Scientist: The nanobody covers a surface formed by a helix near the target's N-terminus and the helices and loops toward its C-terminus. The target is a putative DNA-binding helix-turn-helix protein from Rhodospirillales, possibly just one domain of it.

Target sequence: MTRDRDPDNLKAIGARLRAARLALGLTQKDLYEPLGVKAATWNHWESGKRLPDPLVMVKLKEMHGITIDWIYAGDASSLPFSLAKAVLQAAS

Starting nanobody: QVQLVETGGGLVQAGGSLRLSCVASGGISGFFAVGWFRQAPGKERDFVAGIFLPGGSTYYQDSVKGRFTISRDNAKNTVYLQMNSLKPEDTAVYYCKAVKLSLDPDSFGVAVWGRGTLVTVSS

Co-folded model of the target and the binder:
């Protein structure tokens, strides 16, 4: 059985990627340029149109500490405390 | 415009339980996260518990872990805080907060606060 690619699951994954990036105070360009990803591809990941490339997500974890478990499974328990708190306290 | 209304506060003896409700008039779909915060007299508003609506994962302040449980009911547009084994130091006004990501991908969006519900825990 292949992995479930339900649009709601992809949207949840994308939202968590975006939330982690914003909690770090980064633009999309701050991530996609050094990771060698096209702007449109990154935007499709954050909007839930496509599954983020797992190998890029491993590099993201190495660069910024955003855990694979957060991105794909929504497990906040392994996120750095400051990042988890920033997401929950975000406001405009 | 979305409004959040907290209910379920009141006076309870130490060791007792309360369940708080946060009802979103415009629905909870579209919010990224909902959290409970509390403010004791003379103190700053403090994080208690949160739920990330995509995926449903939860996060708790250490002082309430194992005693408090946050949950949601999408059909009722409601987020709950079940508070067990209450202590006098849990006395506070409890607020719910909902966070929606903005259309601008480079900024966080709108936070909406409820008006609060008072919880008093007597010894």

What does the interface look like?

Colleague: All the structures and binding outcomes here are computed, not measured. Numbering each chain sequentially, the binder's Phe32, Phe47 and Phe52 cover a hydrophobic patch around the target's Trp70, Val87 and Leu88. CDR2 lies along the target loop from Gly74 to Leu79, while CDR3 reaches both the early helix and the tail.

Scientist: What happens in a CDR3 mutant with serine in place of Pro105 and alanine in place of Gly109?

Colleague: Predicted binding is essentially unchanged. Pro105's backbone hydrogen bond to the target's Arg21 goes, and serine only grazes Arg18. Position 109 trades a backbone bond with the target's Ser92 for packing on Ala91, and the binder's Leu103 picks up Lys11. Gains and losses may cancel, and the starting design stays.

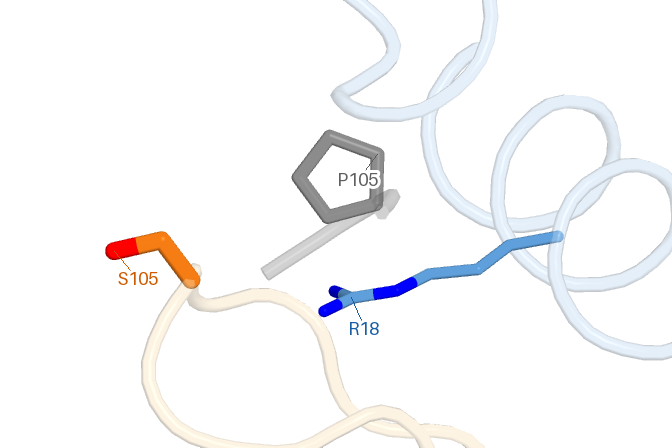
Serine in place of Pro105 near the target's Arg18, with the old binder overlaid on the new pose; in close-ups, old side chains are gray, new ones orange and target residues blue. Dashes in these pictures mark polar contacts in a single prediction; the text counts only contacts that most of the models share.

Scientist: And alanine in place of Pro54, in CDR2, with serine in place of Ala111, in CDR3?

Colleague: This also leaves predicted binding about unchanged. Ser111 adds hydrogen bonds to the target's tail, and the binder's Ser57 and Tyr59 gain contact with Ala76. Position 54 loses its faint touch on the target's Ala12 and Arg16. Neither edit is kept.

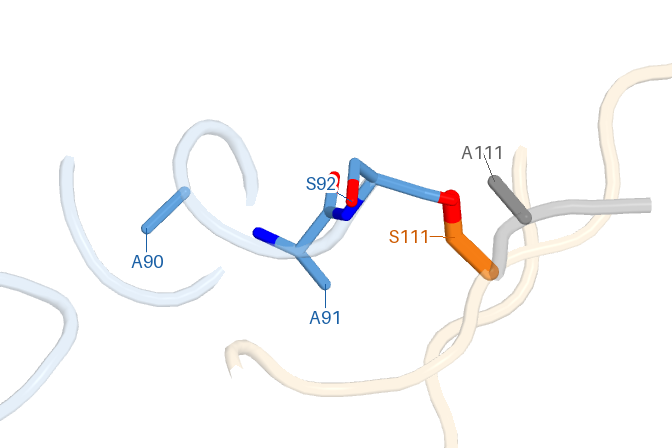
Serine in place of Ala111, beside the target's Ala90, Ala91 and Ser92.

Scientist: What about glycine in place of Ser107 and tryptophan in place of Phe108, both in CDR3?

Colleague: Predicted binding is roughly unchanged. Phe108 rests on the target's Leu22, Ala23 and Ala90, and Ser107 skims Arg18 and Leu22. The mutant's placement is too uncertain to say how the larger ring fits, and it is set aside.

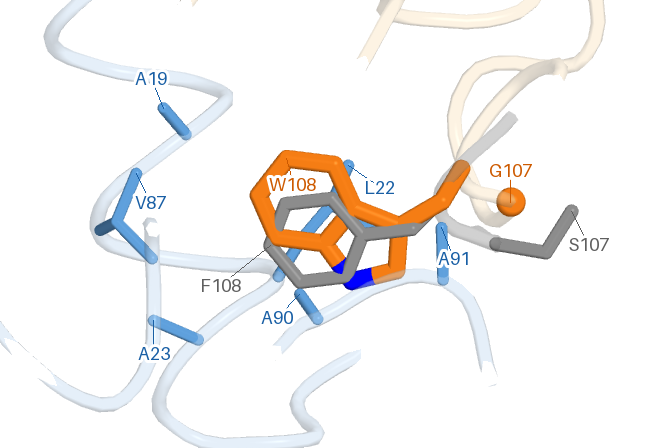
Tryptophan in place of Phe108 and glycine in place of Ser107, near the target's Leu22, Ala23 and Ala90.

Scientist: Suppose we take valine in place of Ser57, in CDR2, and tyrosine in place of Ser107?

Colleague: Again predicted binding is about unchanged. Valine lacks the hydroxyl with which Ser57 can bond to the target's Gly74 backbone, and tyrosine adds bulk at a glancing contact. Without a dependable pose, their new contacts are unknown. The starting design remains.

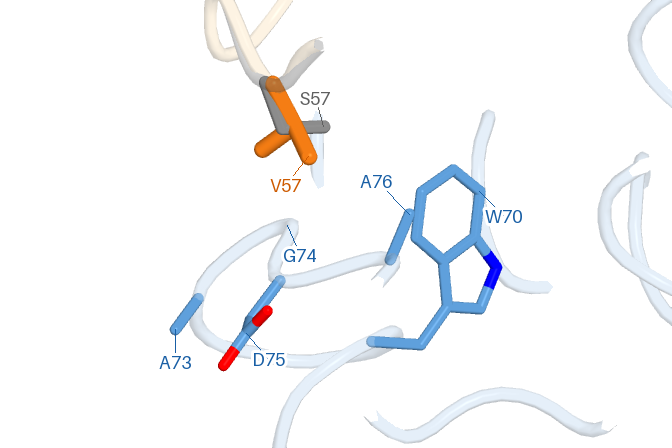
Valine in place of Ser57, overlaid on the earlier pose near the target's Gly74, Asp75 and Ala76.

Scientist: How does serine in place of Ala111 do alone?

Colleague: Predicted binding is improved. Serine keeps alanine's packing on the target's Ala91 and adds hydrogen bonds to the backbone of Ala91 and Ser92, so a small hydroxyl seems to suit the tail. The binder's Ser57 and Tyr59 again gain contact with Ala76, which suggests that Ala54 offset the benefit earlier. This becomes the best design so far.

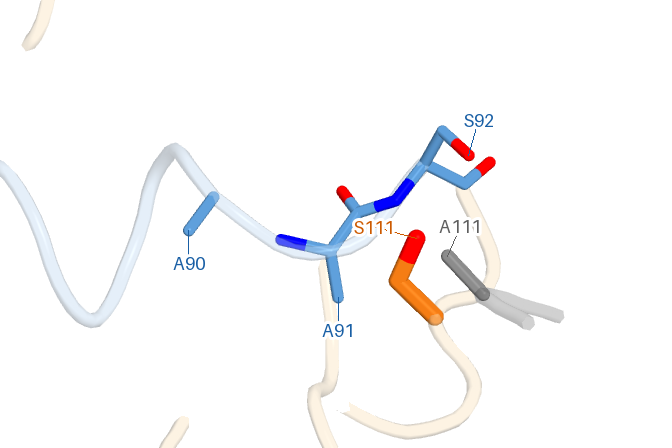
Serine in place of Ala111, with the target's Ala90, Ala91 and Ser92.

Scientist: On that design, what about valine in place of Ala33, in CDR1, and arginine in place of Asp104, in CDR3?

Colleague: The pair reduces predicted binding and is dropped. Ala33 sits against the target's Leu88, where a branched side chain might crowd, and position 104 reverses its charge near Arg18. The pose is unreliable, and either edit could be responsible.

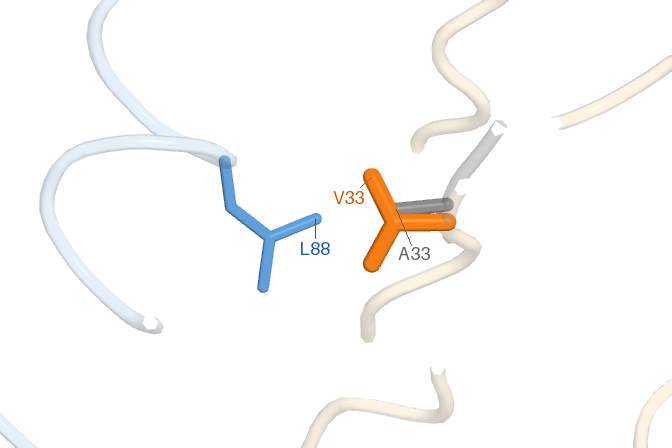
Valine in place of Ala33, next to the target's Leu88.

Scientist: And isoleucine in place of Phe52, in CDR2, with arginine in place of Ser102, in CDR3?

Colleague: Predicted binding is reduced, so neither stays. Phe52 spans the target's Trp70, Ala76, Ala84, Val87 and Leu88, a patch that isoleucine may be too small to cover. Ser102 bonds through its backbone to the target's Arg18, where another positive charge could be unwelcome. No trustworthy pose emerges to test either idea.

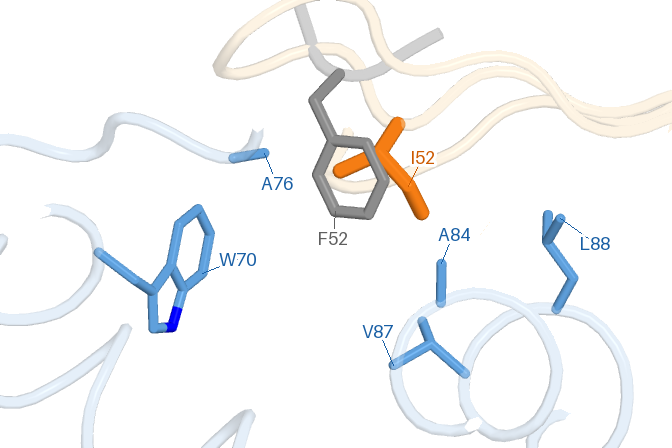
Isoleucine in place of Phe52, among the target's Trp70, Ala76, Ala84, Val87 and Leu88.

Scientist: What do asparagine in place of Lys97 and leucine in place of Val110 do in CDR3?

Colleague: They reduce predicted binding and are discarded. Lys97 hydrogen-bonds to the target's backbone at Leu88, Gln89 and Ala91. An amine suits the free carbonyls at a helix end, and the shorter, neutral asparagine may not reach them. Val110 hardly meets the target's Ala91, but with the mutant's pose uncertain, leucine cannot be ruled out as a cause.

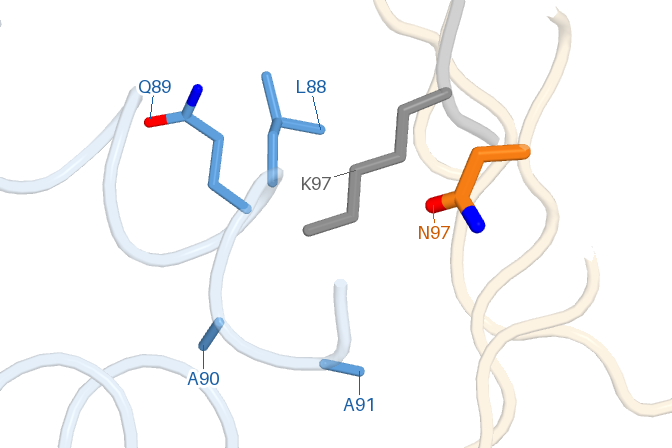
Asparagine in place of Lys97, near the target's Leu88 through Ala91.

Scientist: How about threonine in place of Ser102 and aspartate in place of Pro105?

Colleague: Here predicted binding is reduced. The original residues bond through their backbones to the target's Arg18 and Arg21, respectively, so loop shape may matter more than an added negative charge. The mutant cannot be placed reliably, and the best design so far stands.

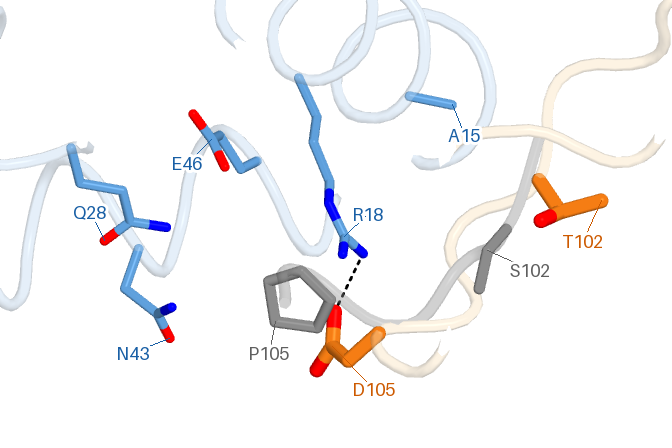
Aspartate in place of Pro105 and threonine in place of Ser102, with the target's Ala15, Arg18 and Glu46.

Scientist: What comes of alanine in place of Ser57 and leucine in place of Val99, in CDR3?

Colleague: Improved predicted binding, and both are carried forward. Ala57 gives up a hydrogen bond to the target's Ser77 backbone but nestles against Ala76 and Ser77. Leu99 packs against the target's Leu88 and Ala91, which valine only brushes, plausibly filling a hydrophobic gap. Meanwhile the binder's Leu101 shifts from Ala19 to Arg16, and Ala33 leaves Leu88. The two edits' shares cannot be separated.

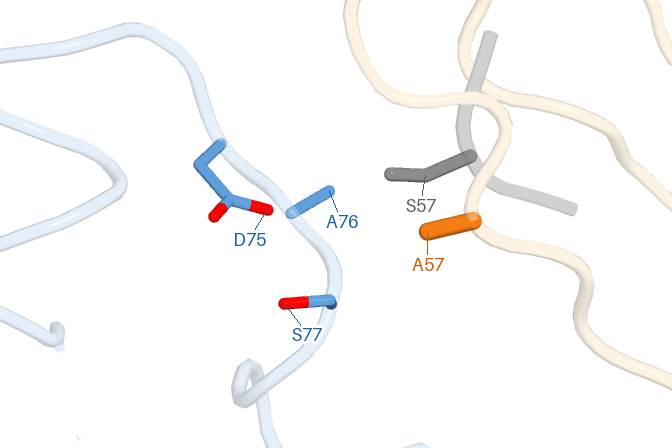
Alanine in place of Ser57, beside the target's Asp75, Ala76 and Ser77.

Scientist: And arginine in place of Asp104 by itself?

Colleague: Predicted binding is practically unchanged, and aspartate stays. Position 104 goes from grazing the target's Arg18 to bonding with it through the backbone, while the binder's Pro105 loses Ser47. Charge seems to matter little here. That casts suspicion on Val33 in the earlier pair, although the background differs.

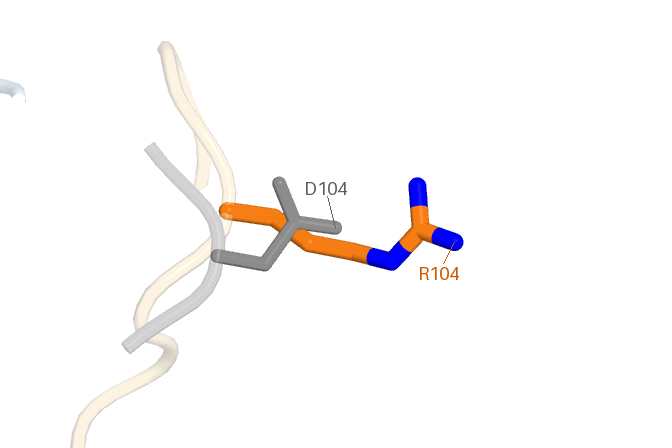
Arginine in place of Asp104, with no target residue close enough to draw.

Scientist: What about isoleucine in place of Ala57 with glutamate in place of Asp104?

Colleague: That mutant has reduced predicted binding and is not kept. Isoleucine holds the target's Ser77 but loses Ala76, while glutamate skims Arg18 just as aspartate does. Too much bulk at 57 is the likelier cause, though it is not isolated.

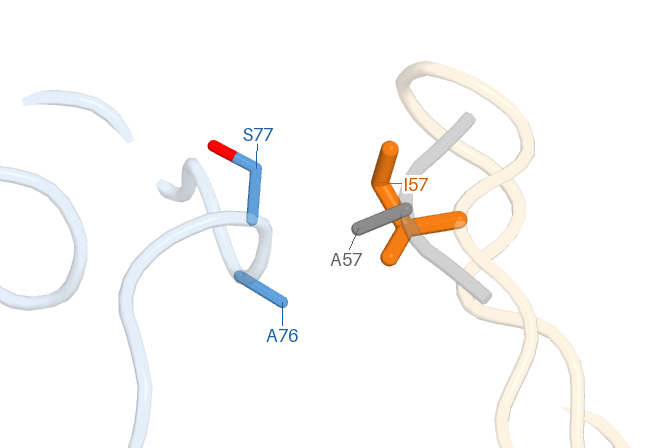
Isoleucine in place of Ala57, by the target's Ala76 and Ser77.

Scientist: And valine in place of Leu101, in CDR3?

Colleague: Predicted binding is greatly reduced. Leu101 lies against the target's Ala15 and Arg16. Valine is shorter and branches nearer the backbone, so it may fall short of that helix or distort the loop, though there is no reliable pose to confirm it. Leucine stays.

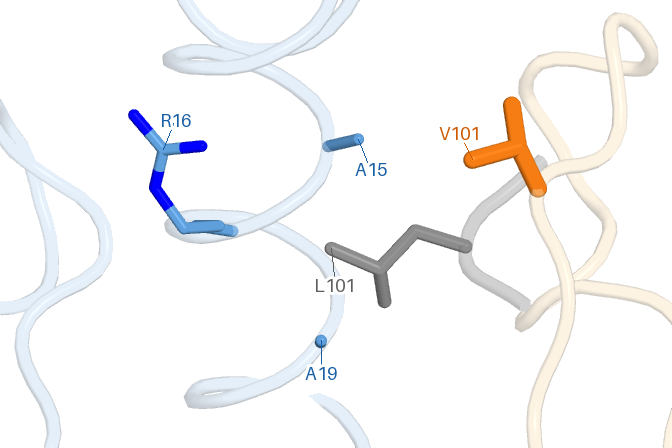
Valine in place of Leu101, overlaid on the earlier pose near the target's Ala15, Arg16 and Ala19.

Scientist: How does a mutant fare with arginine in place of Gly55, in CDR2, and tyrosine in place of Leu103, in CDR3?

Colleague: Together they improve predicted binding. Glycine has no lasting contact, whereas Arg55 reaches the target's Asp75 and forms a salt bridge. Leu103 lies on the target's Lys11 and Ala12, and tyrosine on Lys11 and Ala15, where a flat ring can cover lysine's hydrocarbon stem. The binder's Phe37 also gains Leu88. Both edits join the best design so far.

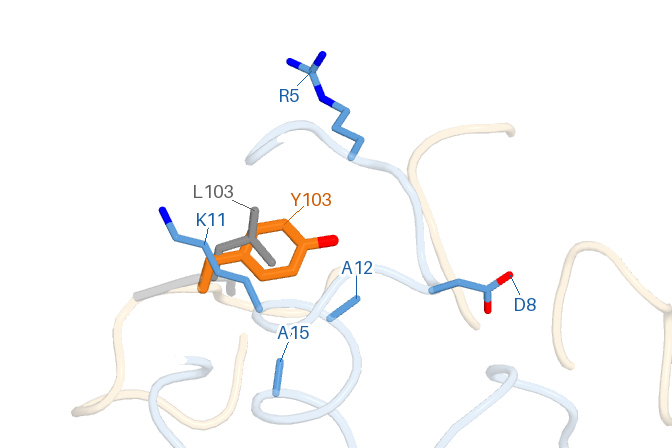
Tyrosine in place of Leu103, near the target's Lys11, Ala12 and Ala15.

Scientist: What if we then take glycine in place of Arg55 and threonine in place of Tyr103?

Colleague: Predicted binding is sharply reduced. The salt bridge to the target's Asp75 disappears, threonine keeps Lys11 but loses Ala15, and the binder's Phe37 lets go of Leu88. Long side chains seem useful at these positions, though their separate worth is unknown. Arg55 and Tyr103 remain.

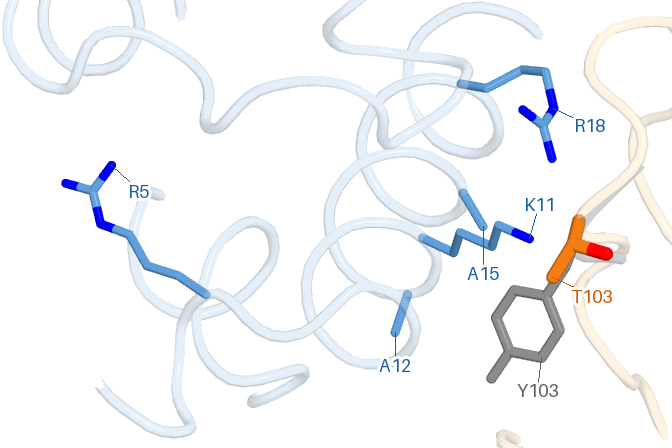
Threonine in place of Tyr103, near the target's Lys11, Ala12 and Ala15.

Scientist: And valine in place of Pro54 with serine in place of Pro105?

Colleague: With these, predicted binding is improved, and both are kept. Val54 packs on the target's Gly74, where proline has no steady partner. Ser105 turns a faint contact with the target's Arg18 into a backbone hydrogen bond, perhaps because the loop is freer, although the binder's Phe37 loses Leu88. Ser105 brings no net gain in its earlier pairing, so it may depend on context, or valine may supply the benefit.

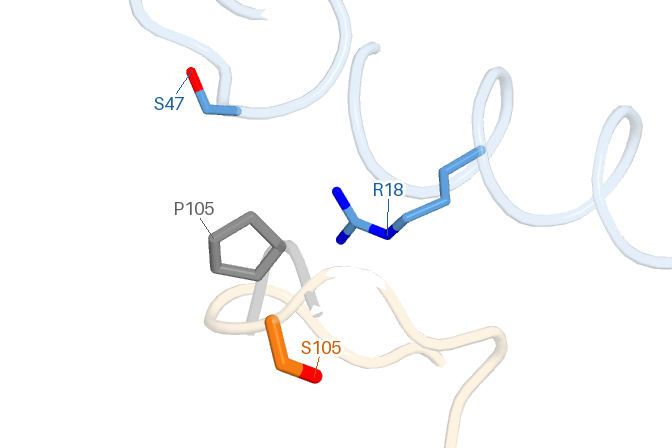
Serine in place of Pro105, with the target's Arg18 and Ser47.

Scientist: What about tyrosine in place of Phe31, in CDR1, and alanine in place of Gly109?

Colleague: Predicted binding is reduced, and both are dropped. Neither ring at 31 holds the target, and position 109 only skirts the tail either way. Elsewhere, the binder's Ser105 loses its bond to Arg18, and the target's Ala12 passes from Tyr103 to Leu101. CDR3 may be shifting, but the edited residues' own contacts do not explain the result.

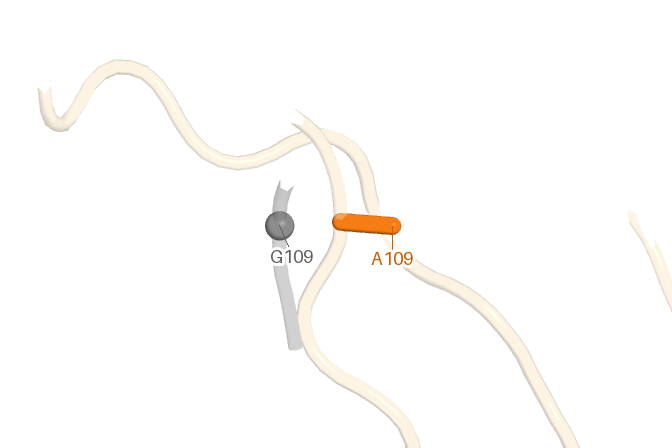
Alanine in place of Gly109, with no target residue near enough to show.

Scientist: And threonine in place of Ser102 with isoleucine in place of Val110?

Colleague: These leave predicted binding nearly unchanged, and neither is adopted. Thr102 preserves the backbone bond to the target's Arg18, and isoleucine, like valine, only grazes Ser92. Threonine's tolerance here hints that Asp105 was the problem in the earlier pair.

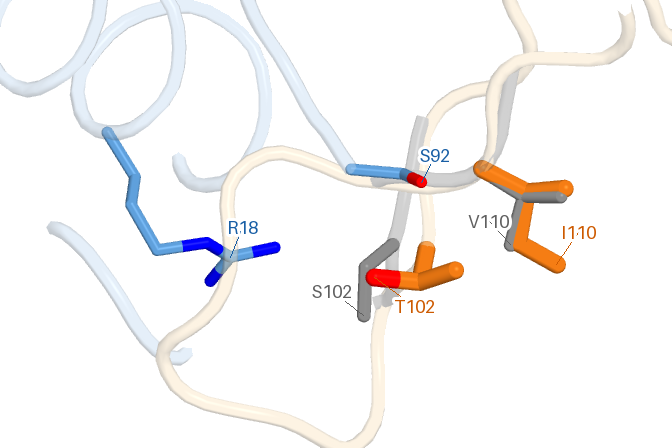
Threonine in place of Ser102 and isoleucine in place of Val110, with the target's Arg18 and Ser92.

Scientist: Which design is best overall?

Colleague: The one with Val54, Arg55, Ala57, Leu99, Tyr103, Ser105 and Ser111. Its predicted binding is greatly improved over the start, and its interface is modelled with confidence.

Final nanobody: QVQLVETGGGLVQAGGSLRLSCVASGGISGFFAVGWFRQAPGKERDFVAGIFLVRGATYYQDSVKGRFTISRDNAKNTVYLQMNSLKPEDTAVYYCKALKLSYDSDSFGVSVWGRGTLVTVSS

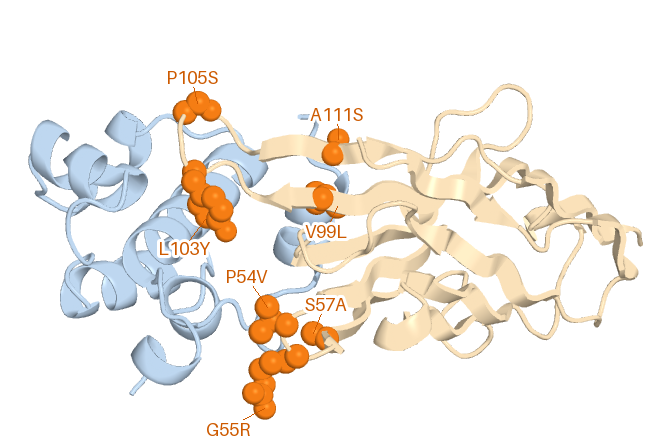
The final complex, with the target pale blue, the binder pale orange and side chains that differ from the start as orange spheres.

Scientist: So what does this target want from a binder?

Colleague: The predictions favor a hydrophobic core, with the binder's Phe32, Phe47, Phe52 and Leu99 over the target's Trp70, Val87 and Leu88, and Phe108 by Leu22. Along the target's loop, they favor valine at 54, arginine at 55 facing Asp75, a small residue at 57, and Tyr59 bonding to the backbone. The early helix suits leucine at 101, a ring at 103, and a CDR3 backbone that meets Arg18 at 102, 105 and 107. At the tail, they favor Lys97's amine and serine at 111, although that serine's bonds are not evident in the final model.

The clearest thing to avoid is shortening Leu101 to valine. Paired edits also caution against shrinking Phe52, Lys97, Arg55 or Tyr103, and against adding bulk at 33 or 57. Reversing the charge at 104 brings no predicted benefit.